The target is sex-regulated protein janus-B.

Target sequence: MASLSTIKDVDIDPSGVFKYILIEATDKATRESKMIVRGYGKCPYHADILDSVKEKETKDSKFKCVGGGRINHDNDNKKILVYGYSVGYGKADHQITVDILKKDYPEYKIEFSDEGY

Starting antibody Fv, with heavy (HC) and light (LC) chains each numbered sequentially: VH: EVQLQESGPSLVKPSQTLSLTCSVTGDSVDSELWSWIRKFPGNKLEYMGYINQVGTTEYHPSLKSRISITRDTSKNQHYLQLSSVTTEDTATYYCANQDFEYWGEGTLVTVSA VL: DIVLTQSPATLSVTPGDSVSLSCRASQSIENDVHWYQQKSHESPRLLIKYASYRASGIPSRFSGSGSGTDFTLSINSVETEDFGMYFCQQIYNMPLTFGGGTKLEIK

Computed backbone of the complex, before any changes:
Amino acid sequence: MASLSTIKDVDIDPSGVFKYILIEATDKATRESKMIVRGYGKCPYHADILDSVKEKETKDSKFKCVGGGRINHDNDNKKILVYGYSVGYGKADHQITVDILKKDYPEYKIEFSDEGY
Amino acid sequence: EVQLQESGPSLVKPSQTLSLTCSVTGDSVDSELWSWIRKFPGNKLEYMGYINQVGTTEYHPSLKSRISITRDTSKNQHYLQLSSVTTEDTATYYCANQDFEYWGEGTLVTVSA
Amino acid sequence: DIVLTQSPATLSVTPGDSVSLSCRASQSIENDVHWYQQKSHESPRLLIKYASYRASGIPSRFSGSGSGTDFTLSINSVETEDFGMYFCQQIYNMPLTFGGGTKLEIK
């Protein structure tokens, strides 16, 4: 019923430091896929984020977490830092996350760090 | 219930490659992140690295040049290889699941000439 | 690397005593601390996850508290089966690290 185009590429909190996951969303009928970014301060664990996505999104797609980390969303200064990892899902390829975020936040300075903090 | 069991040689010579297998039952090897941890003489624990649900690995920086973690979904196993071992690699080696709730029994590997 | 410092190194107690074990991180790690018990010749046993949540099957006499840099494992009324090594682990960032351990021994 719903296609991948009905699934937002980015849904993250408007500010703050929070956990995030990189998700491969796959349309069950067409087998097409895309990467999406989700992160919420209300989710204490990376697994909670994935559970929330599976609950809220269409059942016509599959959602597989391919890694996680943290986002520092400094909306006052138009900056986003993507970093860290998930103990349950491992480190996301943060370059992919940055590339996706740049499309939704074209005026931001968006960077990633693989050094851990 | 998930069960993990390490297997492999208990004695390895210096400069050789240490190869261990973690056999998984009660879960699919591609449904969780799997970790390797070792315990040195003197009760020091070191996290060695992981392989995640999609085959992505991350290793302790001090081991990165000589460690490899792989998996075989058809056998439901994951593997540790550590090349160029020295006597300082003598340790008990454990595999564990993603939330560290399940650990293998551990296997002592001695590196000695 | 994030350093975890456990104290004391050894704690000698009589069964029935209540004790607290300390783990201090070299930087804030939020609540990303696990606690383990390890007896001789056994694998580590997860006791407390995320600073304060008991793992499945862990007796209620074990509890955890703290956030940021200072974390505590408490054992209310130590039983003879509780003697052994206790480790904290940070799961905040790679490389994951463990504390040096606290040995809980009979007085």

All structures and effects described here come from computation, and none from experiment.

## Variant 1

Following HC Leu33 to Arg and LC Tyr50 to Leu, the complex is predicted to be far less stable than the starting design, which remains the incumbent. HC Leu33 normally rests against target Gly88 and Tyr89, and LC Tyr50 against target Tyr45. The variant has no reliable binding pose. A long, charged arginine may fit poorly against that loop, though the lost aromatic ring could also matter.

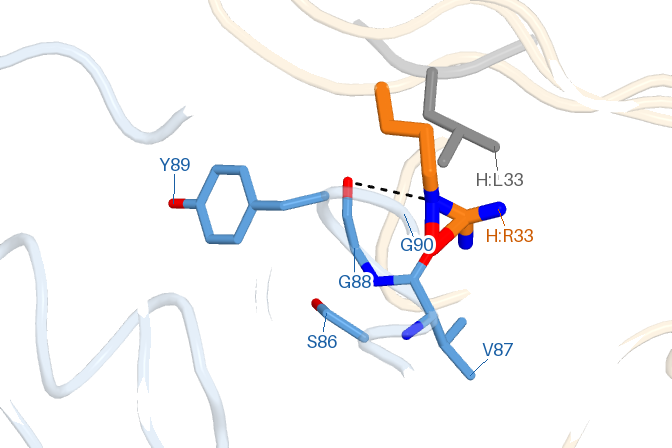
HC Leu33 to Arg beside target Gly88 and Tyr89, with the old side chain gray, the new one orange and target residues blue. Only one of the repeated predictions is pictured each time, with dashes for its possible hydrogen bonds; a bond that most other predictions lack is treated as absent in the text.

## Variant 2

After HC Tyr50 to Ile and LC Leu96 to Phe, the target is expected to be bound far worse than by the incumbent. HC Tyr50 lies against target Gly90 and hydrogen-bonds to the target's Lys91 backbone, while LC Leu96 contacts target Tyr85. No convincing pose emerges. Isoleucine cannot make that hydrogen bond, and phenylalanine may crowd its neighbors.

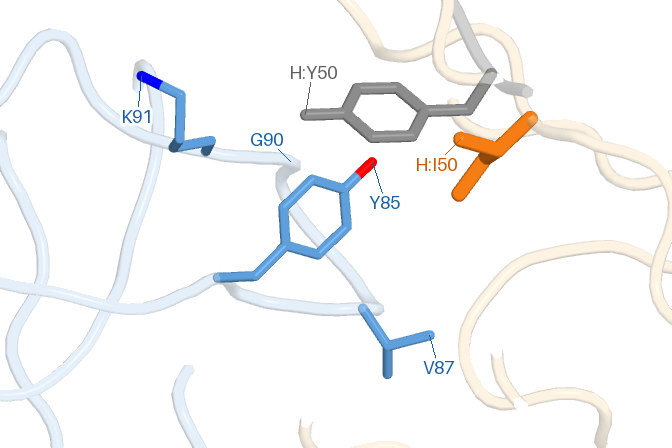
HC Tyr50 to Ile near target Gly90 and Lys91.

## Variant 3

With HC Val54 to Asp and HC Gln98 to Leu, the predicted interaction is greatly weakened. In the incumbent, HC Val54 sits against target Lys64 and Val66, and HC Gln98 against target Gly88. The variant cannot be placed with confidence. Aspartate might pair with a lysine, but it removes a nonpolar contact; its effect is inseparable from the leucine's.

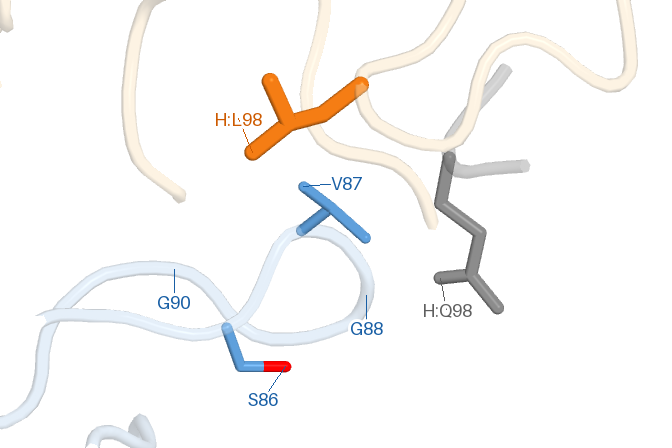
HC Gln98 to Leu near target Val87 and Gly88.

## Variant 4

Note: HC Tyr50 to Phe, HC Asn52 to His and LC Leu96 to Ile are together expected to weaken the complex severely. The pose becomes uncertain. Phenylalanine lacks the hydroxyl that presumably reaches the target's Lys91 backbone, and histidine may not reproduce the hydrogen bond from HC Asn52 to the target's Tyr89 backbone. Isoleucine also reshapes the contact with target Tyr85.

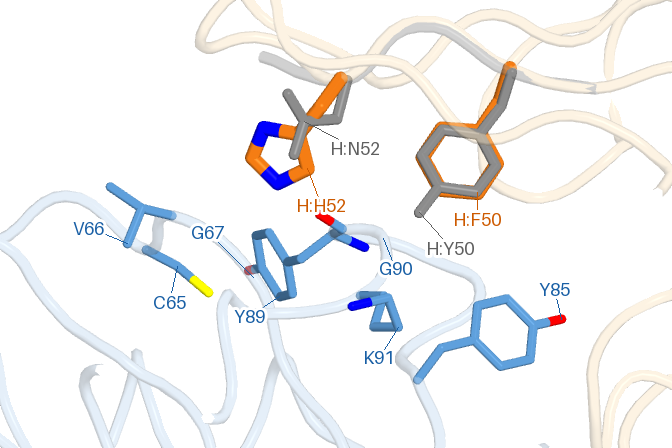
HC Asn52 to His and HC Tyr50 to Phe, overlaid on the earlier design's pose near target Tyr89, Gly90 and Lys91.

## Variant 5

LC Asp32 to Asn with LC Leu96 to Met is predicted to leave the binder about as able to bind, and the incumbent stays. The neutral asparagine gives up salt bridges to target Lys19 and Arg70, and LC Glu30 also loses its bridge to Arg70. Methionine preserves the contact with target Tyr85. A new salt bridge between HC Glu58 and target Lys91 may offset the losses.

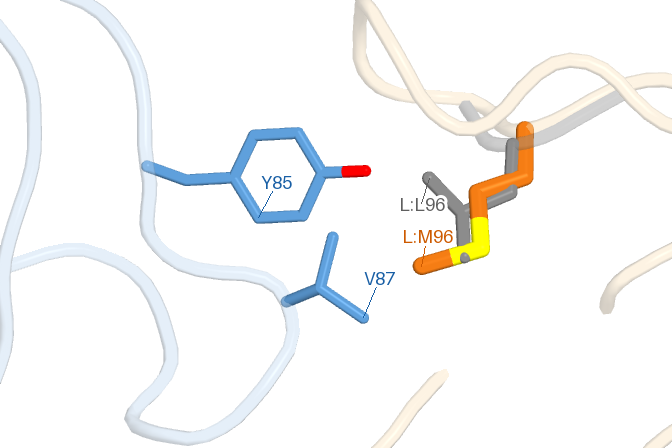
LC Leu96 to Met near target Tyr85 and Val87.

## Variant 6

Following HC Phe100 to Tyr, LC Ile91 to Val and LC Tyr92 to Lys, the modelled complex is less stable. HC residue 100 goes from packing against target Val87 to grazing it. LC Val91 keeps both the Val87 contact and the backbone hydrogen bond to target Tyr85. LC Lys92 puts a positive charge beside target Arg70, where tyrosine had packed, so repulsion plausibly contributes.

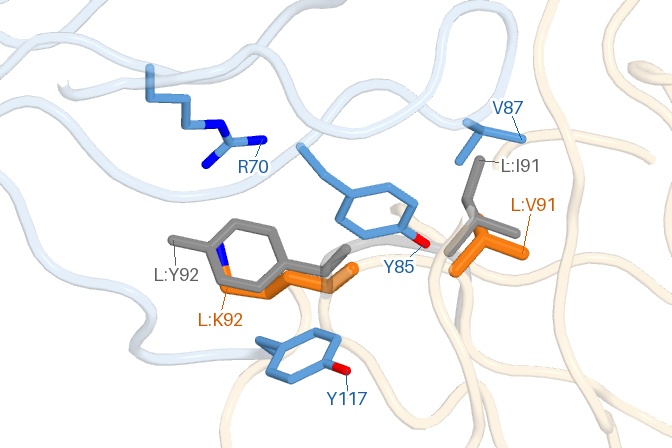
LC Tyr92 to Lys and LC Ile91 to Val near target Arg70, Tyr85 and Val87.

## Variant 7

After LC Tyr53 to Lys and LC Met94 to Leu, the target is expected to be bound better, and this variant becomes the incumbent. LC Tyr53 only brushes target Tyr45, whereas the flexible lysine hydrogen-bonds to it. Leucine maintains methionine's nonpolar contact with target Tyr85, and HC Glu58 gains a salt bridge to target Lys91. The added polar contacts may explain the gain, though neither substitution is tested alone.

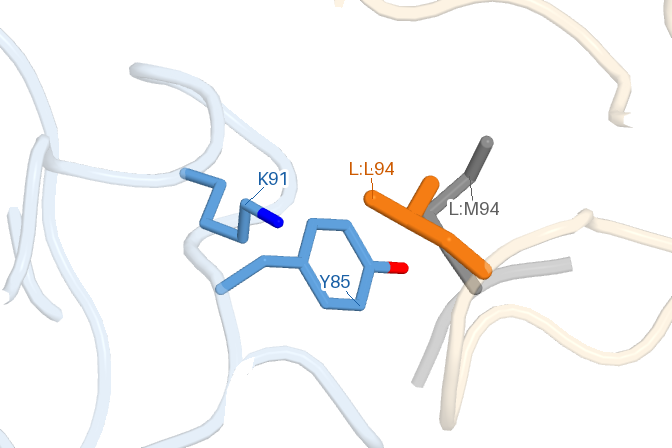
LC Met94 to Leu near target Tyr85 and Lys91.

## Variant 8

With HC Leu33 to Tyr, LC Tyr50 to His and LC Ile91 to Phe, the computed interaction is much weaker than the new incumbent's. No dependable pose is found. Aromatic rings may be too bulky where HC Leu33 meets target Gly88 and Tyr89 and LC Ile91 meets target Val87. Histidine also offers target Tyr45 a smaller, more polar ring.

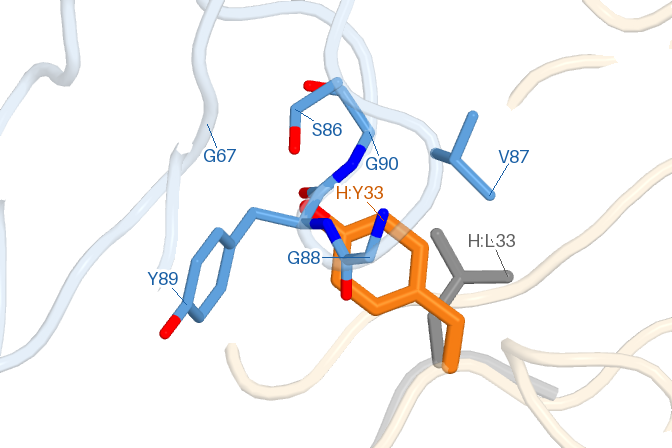
HC Leu33 to Tyr, overlaid on the earlier design's pose near target Gly88 and Tyr89.

## Variant 9

Note: HC Leu33 to Ile, LC Tyr92 to Pro and LC Leu94 to Ile are expected to weaken the complex greatly. The binding mode is unresolved. Both isoleucines move a branch closer to the backbone, which may disturb packing against target Gly88, Tyr89 and Tyr85. Proline removes the aromatic ring that now contacts target Tyr117 and may distort CDR-L3.

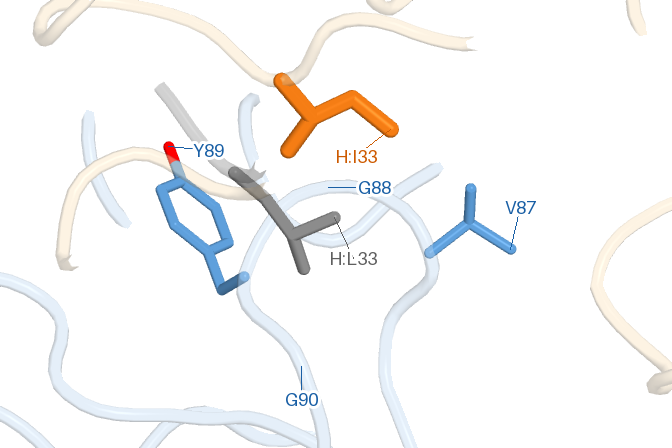
HC Leu33 to Ile near target Gly88 and Tyr89.

## Variant 10

HC Leu33 to Tyr, HC Gln98 to Asn and LC Leu94 to Glu are predicted to leave the binder far less able to bind. The model offers no trustworthy pose. Both HC substitutions alter side chains that meet target Gly88, while glutamate replaces a nonpolar contact on target Tyr85 with a charge. Any of these could be responsible.

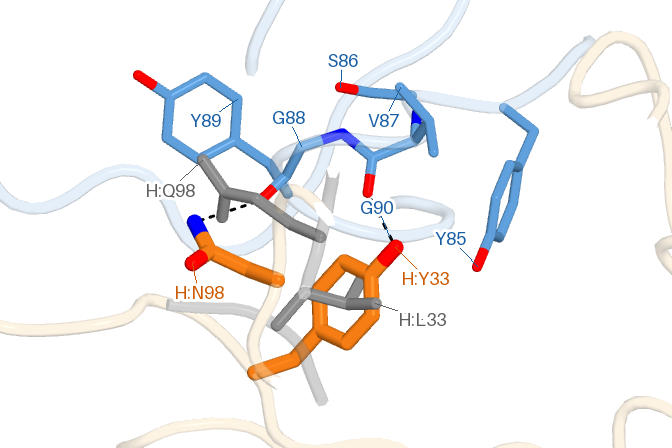
HC Leu33 to Tyr and HC Gln98 to Asn near target Val87, Gly88 and Tyr89.

## Variant 11

Following LC Tyr92 to Ser and LC Leu96 to Gly, the complex is predicted to be less stable. Serine only skims target Tyr85 and Tyr117, whereas tyrosine packs against Tyr117. Glycine loses leucine's already faint contact with Tyr85, and the salt bridge from HC Glu58 to target Lys91 disappears. The smaller residues probably leave this aromatic patch poorly covered.

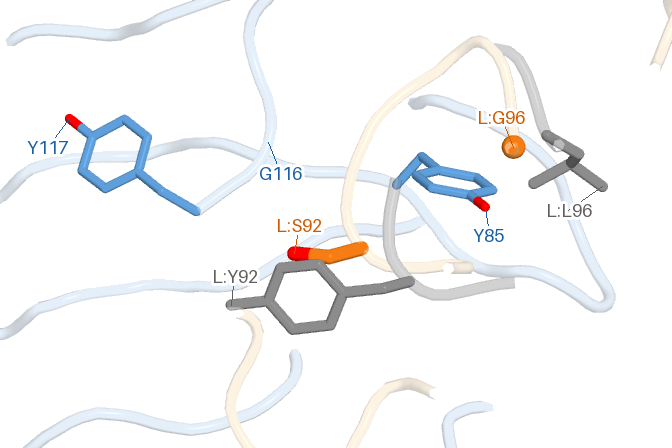
LC Tyr92 to Ser and LC Leu96 to Gly near target Tyr85 and Tyr117.

## Variant 12

After HC Leu33 to Met, LC Ile91 to Leu and LC Leu94 to Ala, the target is expected to be bound far worse. The original side chains contact target Gly88 and Tyr89, Val87, and Tyr85, respectively; their replacements yield no settled pose. All remain nonpolar, suggesting that shape and size matter as well as hydrophobicity.

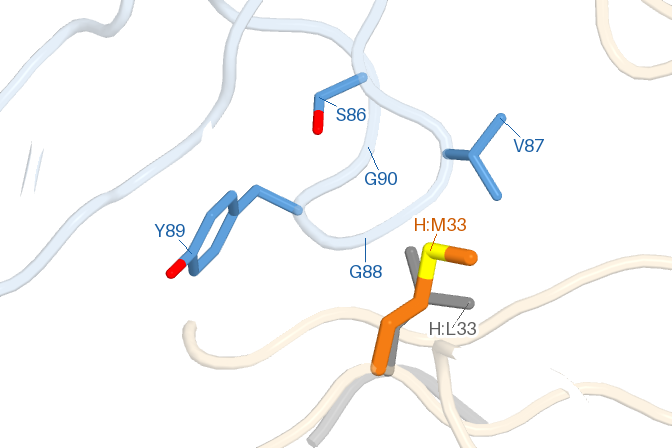
HC Leu33 to Met near target Gly88 and Tyr89.

## Variant 13

With HC Tyr50 to Lys and HC Asn52 to Ser, the predicted interaction is sharply weakened. The original pair hydrogen-bonds to the target backbone at Lys91 and Tyr89, and the variant has no reliable pose. Both replacements can form hydrogen bonds, but serine may fall short, and lysine lacks the flat ring that covers target Gly90.

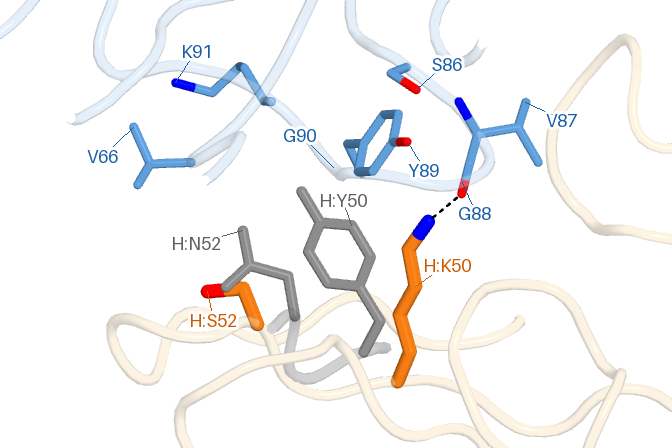
HC Tyr50 to Lys and HC Asn52 to Ser near target Tyr89, Gly90 and Lys91.

## Variant 14

Note: HC Leu33 to Ile with LC Leu94 to Tyr is expected to weaken the complex severely. Docking is again uncertain. Isoleucine may not match leucine's fit against target Gly88 and Tyr89, and tyrosine may be too large beside target Tyr85. Every replacement of HC Leu33 so far accompanies a large predicted loss, always alongside other substitutions.

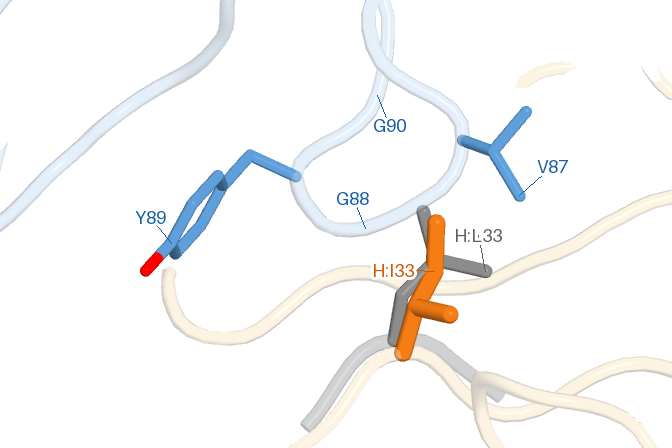
HC Leu33 to Ile near target Val87, Gly88 and Tyr89.

## Variant 15

LC Glu30 to Asp, LC Asn31 to Ser and LC Leu96 to Pro are predicted to leave the binder better able to bind, and all pass into the incumbent. Aspartate keeps the salt bridge to target Arg70. LC residue 31 still makes no lasting contact, and proline, like leucine, only grazes target Tyr85.

Elsewhere, HC framework Pro61 now packs against target Tyr117. Contacts are lost from HC Glu58, LC Tyr92 and LC Asn93 to target Lys91, Tyr117 and Gly116, respectively. These changes do not clearly explain the improvement.

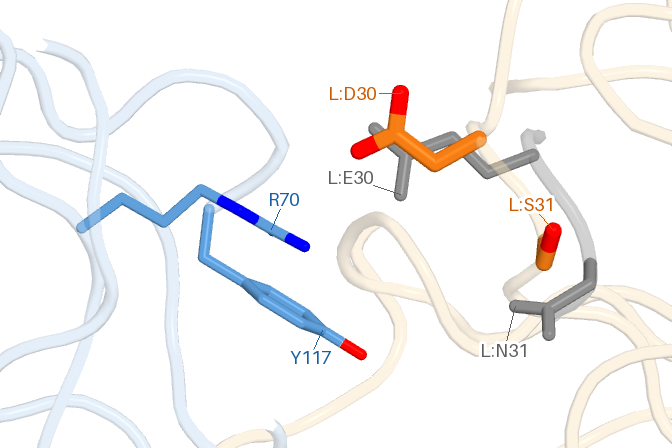
LC Glu30 to Asp and LC Asn31 to Ser, with target Arg70 and Tyr117.

## Variant 16

Following HC Tyr50 to His, HC Val54 to Ala and LC Leu94 to Asn, the modelled complex is far less stable, with no credible pose. Histidine may not reach the target's Lys91 backbone, and alanine offers less surface to target Lys64 and Val66. Asparagine places a polar group where leucine now nestles among target Tyr85, Lys91 and Tyr117.

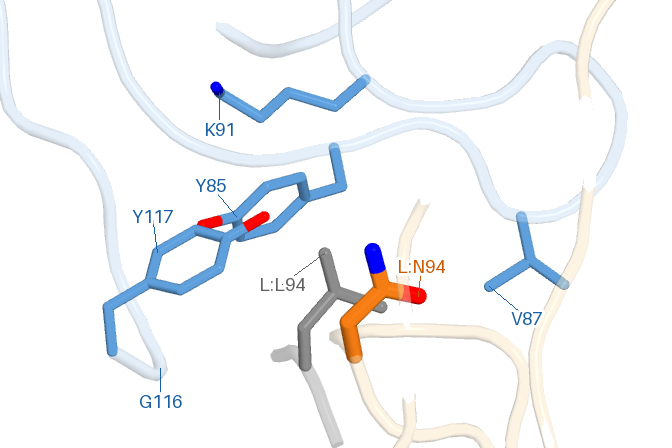
LC Leu94 to Asn near target Tyr85, Lys91 and Tyr117.

## Variant 17

After LC Asn93 to Asp and LC Pro96 to Ala, the target is expected to be bound worse. Both positions keep only glancing contact with target Tyr85, but the aspartate also approaches target Glu115. Repulsion between these acids, or loss of proline's rigidity, may outweigh a salt bridge gained between LC Asp32 and target Lys19.

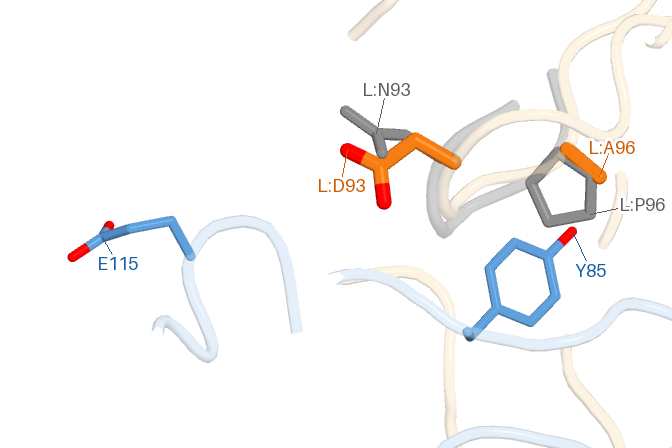
LC Asn93 to Asp and LC Pro96 to Ala near target Tyr85 and Glu115.

## Variant 18

With HC Gln98 to Ala, HC Asp99 to Asn and LC Asn93 to Trp, the predicted interaction is strengthened, making this the incumbent. Alanine trades glutamine's packing on target Gly88 for light contact with Val87 and Gly88, and HC residue 99 still has no steady contact.

LC residue 93 goes from brushing target Tyr85 to lying against target Tyr83 and Gly116. Neighboring LC Tyr92 also packs against Tyr83 and hydrogen-bonds to it. This broader aromatic contact is a plausible source of the gain, although no variant isolates it.

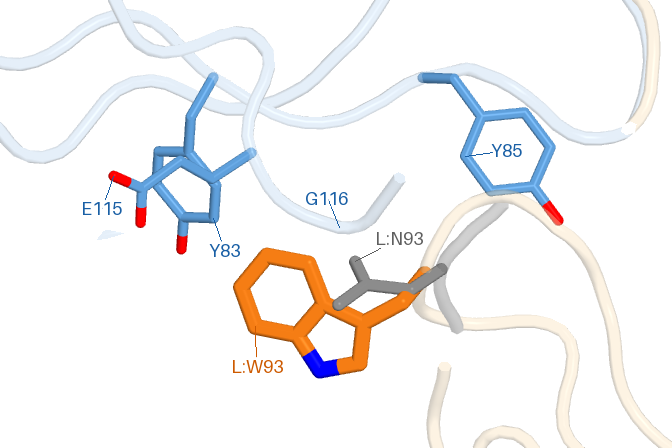
LC Asn93 to Trp near target Tyr83 and Gly116.

## The resulting design

Variant 18 is the best overall, combining the substitutions of variants 7, 15 and 18. It is predicted to bind far better than the starting design, in a confidently modelled pose.

Final sequence: VH: EVQLQESGPSLVKPSQTLSLTCSVTGDSVDSELWSWIRKFPGNKLEYMGYINQVGTTEYHPSLKSRISITRDTSKNQHYLQLSSVTTEDTATYYCANANFEYWGEGTLVTVSA VL: DIVLTQSPATLSVTPGDSVSLSCRASQSIDSDVHWYQQKSHESPRLLIKYASKRASGIPSRFSGSGSGTDFTLSINSVETEDFGMYFCQQIYWLPPTFGGGTKLEIK

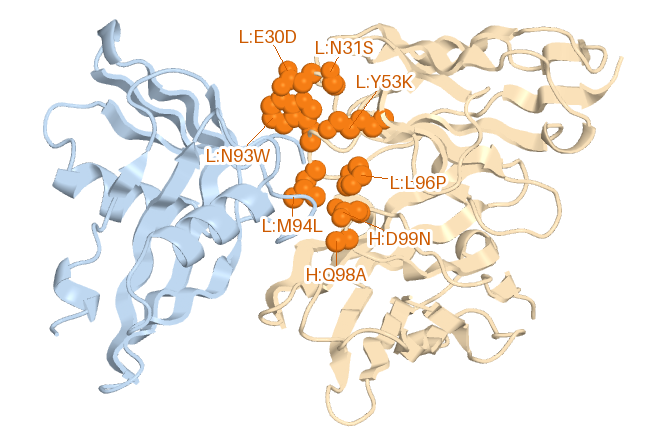
The final complex, with the target pale blue, the binder pale orange and side chains that differ from the start as orange spheres.

## What the target wants

The predictions favor preserving the HC's fit around the target loop from Gly88 to Lys91. HC Leu33 supplies nonpolar packing, HC Tyr50, Asn52 and Gln53 hydrogen-bond to the target backbone, and HC Val54 covers nearby target Lys64 and Val66. Every variant altering HC 33, 50 or 54 loses its pose, even with conservative replacements, though none changes one position alone.

On the LC, they favor aliphatic Ile91 and Leu94 against target Val87 and Tyr85, and aromatic Tyr92 and Trp93 against target Tyr83. Target Tyr45 suits a ring at LC 50 and a hydrogen-bonding lysine at LC 53. An acid at LC 32 pairs with target Arg70, although one variant loses it without a net predicted cost. Proline is accommodated at LC 96, and HC Pro61 adds packing on target Tyr117.

The predictions argue against a positive charge beside target Arg70, a negative charge beside target Glu115, and stripping side-chain bulk from the contacts with target Tyr85 and Tyr117.